Designing a minibinder for a Streptosporangium cold shock domain-containing protein

Our target is a cold shock domain-containing protein from Streptosporangium, possibly just one domain of it. The site is a long stretch of strand and loop, flanked by helices and the C-terminal tail.

Target sequence: MRHSGRILRFDGISGYGSIVSDDDEEIRLHAADLRDDKYLFVPGTEVSFEIEESGHGLKAYDVALAGSTGGPVLYVLSSRREEAEEDLCDVLPRSEFLREITEVIVVAVPSLSARQILQLRAHLARFALSHHWIEG

We start from this 89-residue minibinder: SSGGRRRFRPTRYRYEVMSEDGKRYSLVATETGRGREESLYRASLTFPDGTVYTTFVTLSRNFSSDEEALEAMKARLLHWMRQVLEALQ

Every structure and binding effect here is computed, not measured in a laboratory. Substitutions are always in the binder, and each mutant is compared with the baseline, the best design so far.

1. We begin with Arg6His/Gly33Tyr/Lys74Leu. Arg6 pairs its backbone with target Val91 and salt-bridges target Glu135, Gly33 grazes the tail, and Lys74 rests on target Val76. Predicted binding is much weaker. No reliable pose emerges, so contacts cannot tell us why.

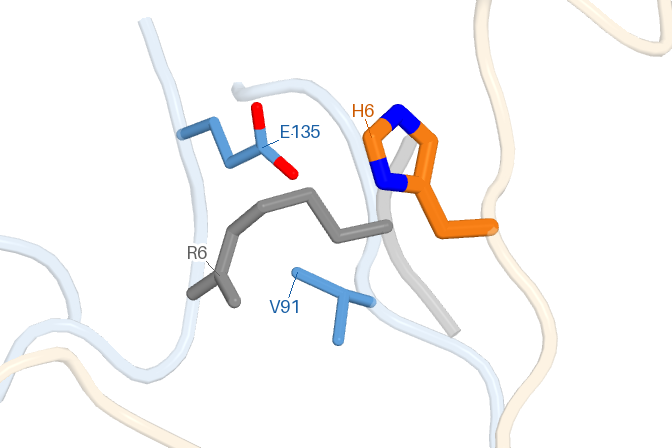
Arg6His, with the old side chain gray, the new one orange, and target Val91 and Glu135 blue. Throughout, dashed lines are the polar contacts of just the one model drawn; the discussion ignores those that don't recur across predictions.

2. Next comes Tyr15Asn/Leu78Met. Tyr15, on the first strand, lies against target Ser79, and Leu78, on the helix, covers target Leu74 and Val76. This is a better predicted binder and becomes the baseline. Asn15 adds a hydrogen bond to Ser79, Met78 keeps both hydrophobic contacts, and binder Arg6 gains hydrogen bonds to the tail. A small amide plausibly suits the polar serine, though neither substitution is tested alone.

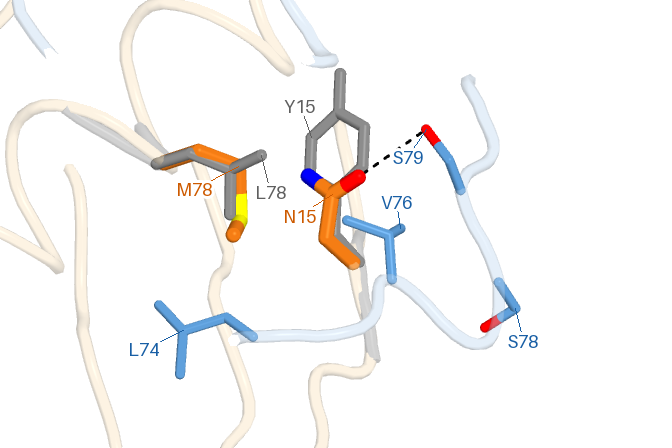
Tyr15Asn/Leu78Met with target Leu74, Val76, Ser78 and Ser79.

3. Now consider Arg12Ile/Thr32Val/His79Tyr. Strand residues Arg12 and Thr32 pair their backbones with target Glu82 and Leu92 respectively, while helical His79 brushes target Asp36. The combination is predicted to improve binding, and we carry it forward. Both pairings survive, Ile12 adds contact with target Ala84, Val32 sits against Leu92 as threonine did, and Tyr79 only skims target Thr45. Branched, strand-favoring hydrophobic residues may suit these nonpolar neighbors.

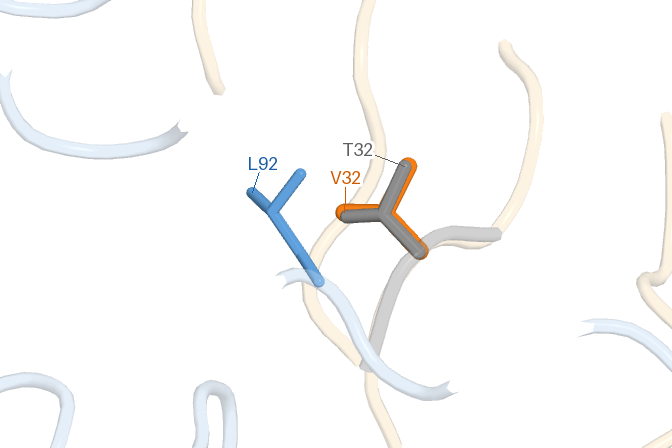
Thr32Val beside target Leu92.

4. Val32Gly/Arg34Val/Thr58His alters the binder's sheet, where Val32 holds target Leu92, Arg34 grazes the tail and Thr58 meets target Trp133. It is computed to be strongly unfavorable. Gly32 loses both packing and backbone pairing with Leu92, and His58 finds no steady partner. Flexible glycine may loosen the strand.

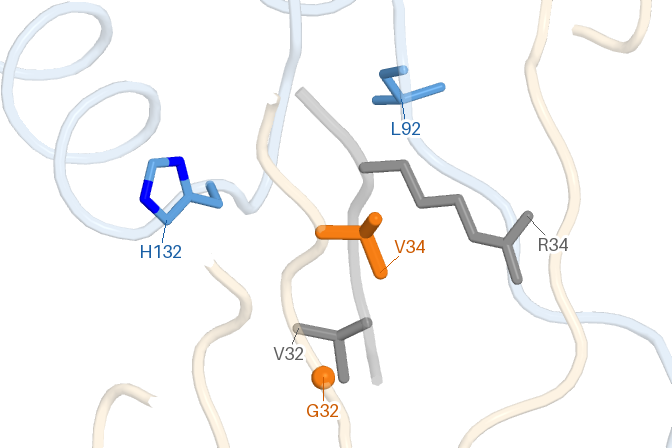
Val32Gly/Arg34Val near target Leu92 and His132.

5. In Arg6Phe/Glu38Asp, the loop arginine binds target Val91, His132 and Glu135, and the strand glutamate contacts target Trp133. The pair is predicted to be very damaging. The pose shifts, Phe6 retains only Val91, and Asp38 just reaches His132. An uncharged ring and a shorter acid probably hold the tail less well.

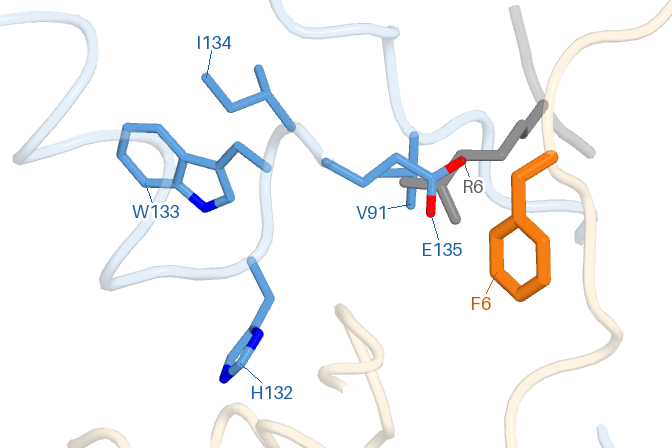
Arg6Phe with target Val91 and His132 through Glu135.

6. Arg6Tyr/Arg9Lys/Arg36Ser replaces three loop arginines. Arg6 links target Val91 to the tail, Arg9 lies on target Glu83 and Ala84, and Arg36 brushes target His131. This is a far poorer predicted binder. Tyr6 touches target Glu135 without a salt bridge, Lys9 moves to target Leu88, and Ser36 has no lasting contact. The missing charge at position 6 may contribute.

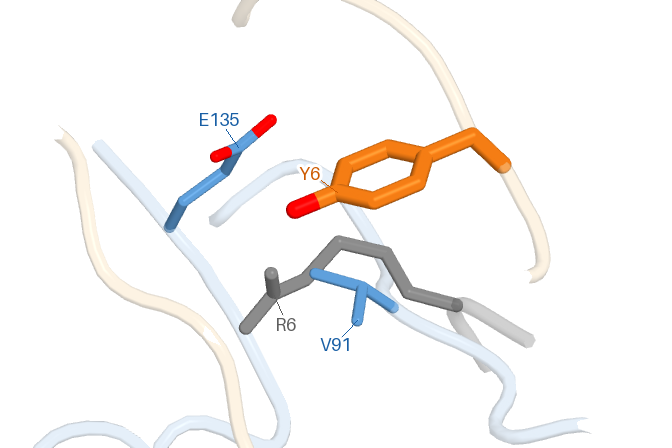
Arg6Tyr with target Val91 and Glu135.

7. Ile12Tyr/Val17Ala changes the first strand, where Ile12 meets target Glu82 and Ala84, and Val17 meets target Leu74. Predicted binding is far weaker. The binder adopts a different pose, with neither new residue steadily engaged. Losing two branched side chains may unsettle the strand pairing.

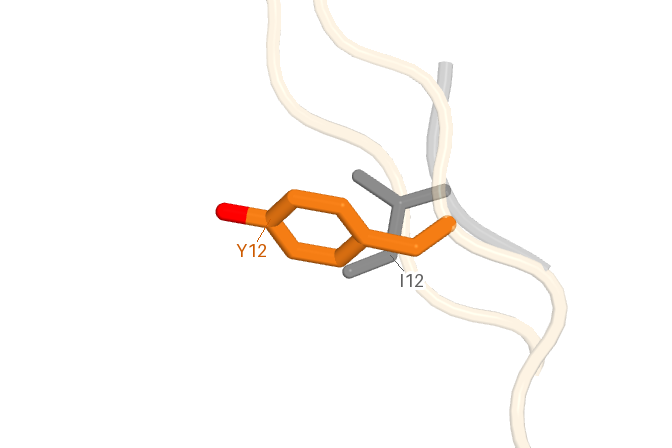
Ile12Tyr, with the old binder laid onto the new pose.

8. Take Leu40Phe/Leu85Lys. Leu40, in the sheet, nestles against target Phe97 and Trp133, and Leu85, in the helix, against target Pro72 and Leu74. These substitutions are predicted to impair binding severely. In a shifted pose, Phe40 contacts target His131 instead and Lys85 disengages. Extra bulk and a new charge probably fit these hydrophobic patches poorly.

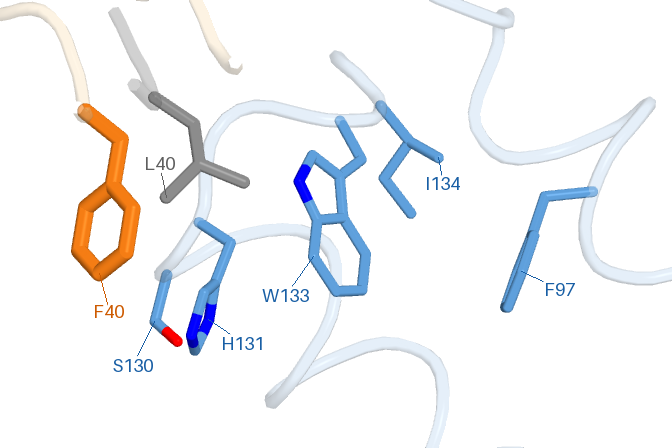
Leu40Phe among target Phe97, His131 and Trp133.

9. With Arg5Lys/Arg34Phe/Gln89His, we change a loop arginine resting on target Asp90 and Pro93, a strand arginine skimming the tail, and a terminal glutamine with no steady partner. The result is computed to be highly unfavorable. The binder cannot be placed with confidence, leaving the cause open.

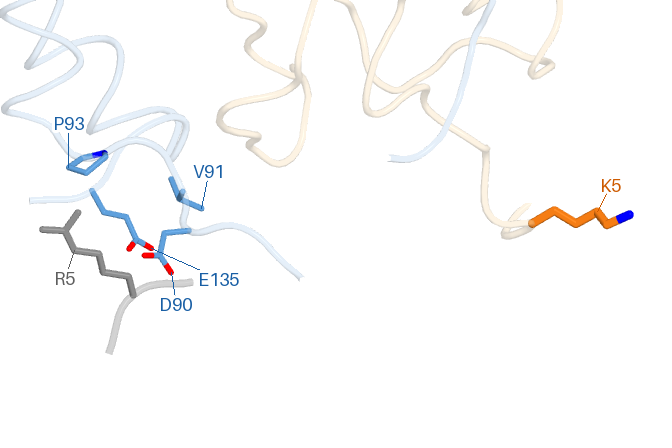
Arg5Lys laid onto the baseline pose, near target Asp90 and Pro93.

10. Arg6Asn/Tyr13His involves the arginine bridging target Val91 and the tail, and a strand tyrosine hydrogen-bonded to target Arg81. Predicted binding is weaker. The pose shifts and neither replacement keeps a steady contact, perhaps because both have shorter reach.

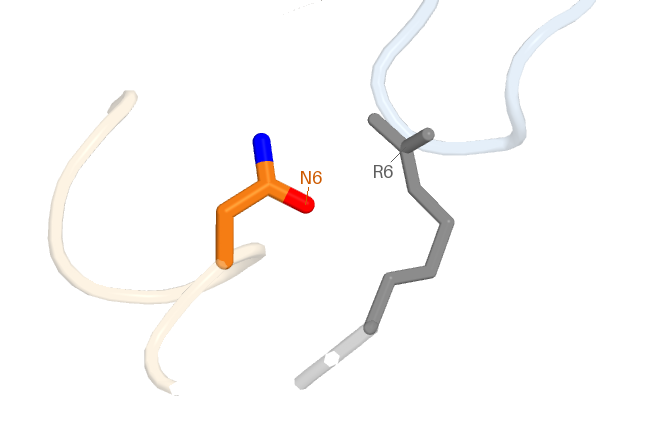
Arg6Asn, with the old binder laid onto the new pose.

11. In Phe56Leu/Trp80Tyr, Phe56 projects from the sheet among target Leu92, Phe97, Glu100 and Ile101, while helical Trp80 has no regular target partner. The mutant is a much poorer predicted binder. Neither new residue holds the target. Leucine may underfill the patch, although replacing Trp80 could also disturb the binder's fold.

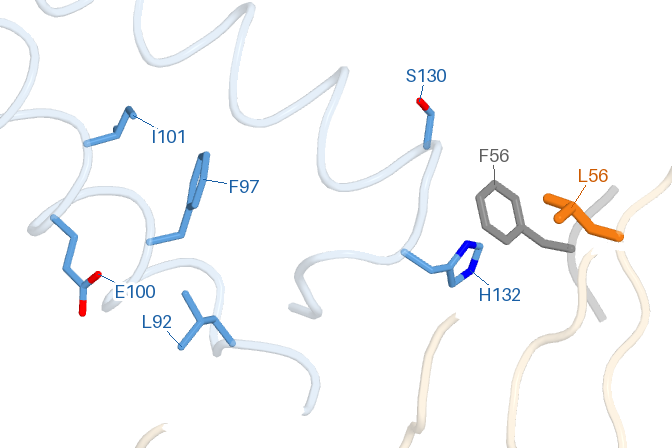
Phe56Leu with target Leu92, Phe97, Glu100 and Ile101.

12. We turn to Glu20Phe/Arg82Trp. Loop residue Glu20 pairs its backbone with target Val73, and helical Arg82 leans on target Leu74. The change is predicted to be very damaging. Both contacts disappear, suggesting that this end of the interface accommodates large rings poorly.

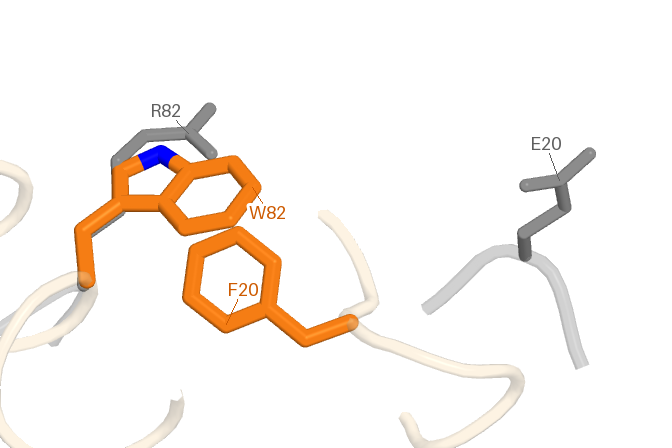
Glu20Phe/Arg82Trp, with the old binder laid onto the new pose.

13. Glu16Arg/Leu40Phe/Glu71Ile spans sheet and helix. Glu16 makes backbone bonds to target Leu77 and Ser78, Leu40 touches target Phe97 and Trp133, and Glu71 lies on target Tyr39, near the like charge of target Asp37. Predicted binding is much weaker. There is no dependable pose to interpret, though Leu40Phe is shared with mutant 8.

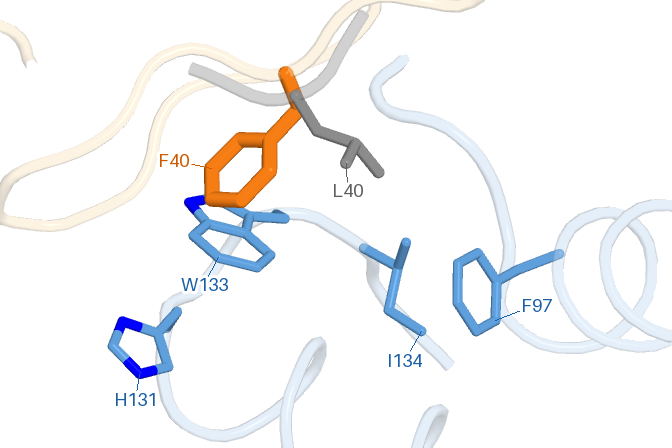
Leu40Phe laid onto the baseline pose, near target Phe97 and Trp133.

14. In Gly35Ala/Leu70Ala/Glu86Gln, loop residue Gly35 skims the tail. On the helix, Leu70 covers target Ser79 and Arg80, and Glu86 grazes target Gly67. The set is computed to be strongly unfavorable. Neither alanine keeps a steady contact, and Gln86 only brushes the loop around Gly67. Lost leucine packing is a plausible cause.

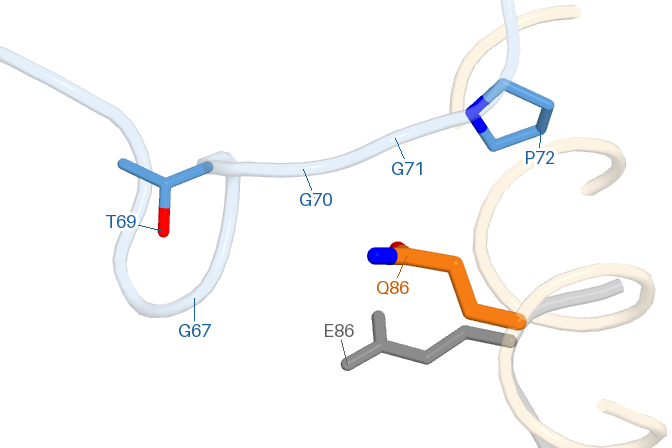
Glu86Gln near target Gly67, Thr69, Gly70 and Gly71.

15. What about Met18Leu/Gly33Val/Glu71Leu? In the sheet, Met18 engages target Tyr75 and Leu77, and Gly33 grazes target Val91 and Trp133. Helical Glu71 sits by target Tyr39 and Asp37. The trio is predicted to impair binding greatly. Leu18 keeps its contacts, Val33 presses on Trp133, and Leu71 scarcely reaches Tyr39. These local changes explain little, though the binder's N-terminal loop also rearranges its contacts.

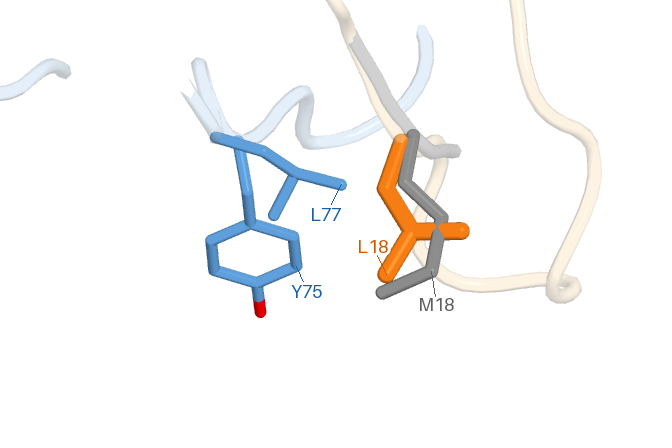
Met18Leu beside target Tyr75 and Leu77.

16. In Arg42Gln/Tyr53Met/Gln89His, sheet residues Arg42 and Tyr53 respectively salt-bridge target Glu100 and touch target Val107, while Gln89 has no steady partner. We get a far poorer predicted binder. The pose shifts and none of the replacements engages, so the sheet probably loses some grip on this target helix.

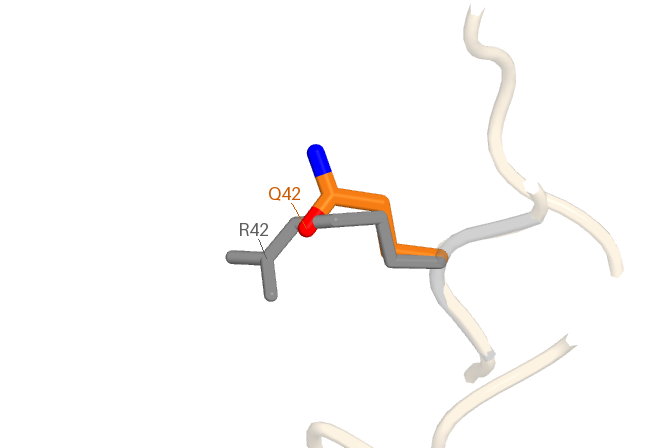
Arg42Gln, with the old binder laid onto the new pose.

The best design is therefore mutant 3, carrying Arg12Ile/Tyr15Asn/Thr32Val/Leu78Met/His79Tyr. Its interface is confidently modelled, and its predicted binding is much stronger than the starting design's.

Final sequence: SSGGRRRFRPTIYRNEVMSEDGKRYSLVATEVGRGREESLYRASLTFPDGTVYTTFVTLSRNFSSDEEALEAMKARLMYWMRQVLEALQ

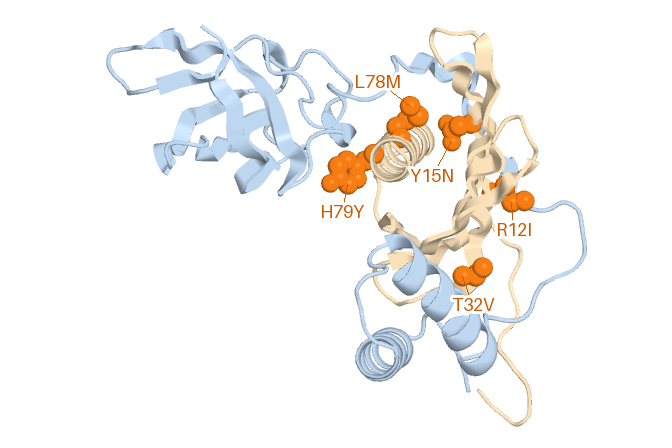
The final complex, with the target pale blue, the binder pale orange and the substituted side chains as orange spheres.

So what does this target want? The predictions favor extended backbone pairing, with binder residues 6 to 20 running along target Val73 to Val91. They favor arginine at binder position 6 for the tail's Glu135, tyrosine at 13 and asparagine at 15 for hydrogen bonds, and branched hydrophobic residues at 12, 17 and 32.

On one flank, binder Leu40 and Phe56 cover the patch around target Phe97, supported by binder Arg42 and Tyr53 along the same target helix. On the other, binder Leu70, Met78 and Leu85 lay nonpolar side chains along the target strand.

The predictions disfavor mutants that replace Arg6, shrink positions 17, 32, 56 or 70, add a charge at 85, or put aromatic rings at 12, 20, 40 or 82. Because every mutant combines substitutions, each of these single-position preferences remains an inference.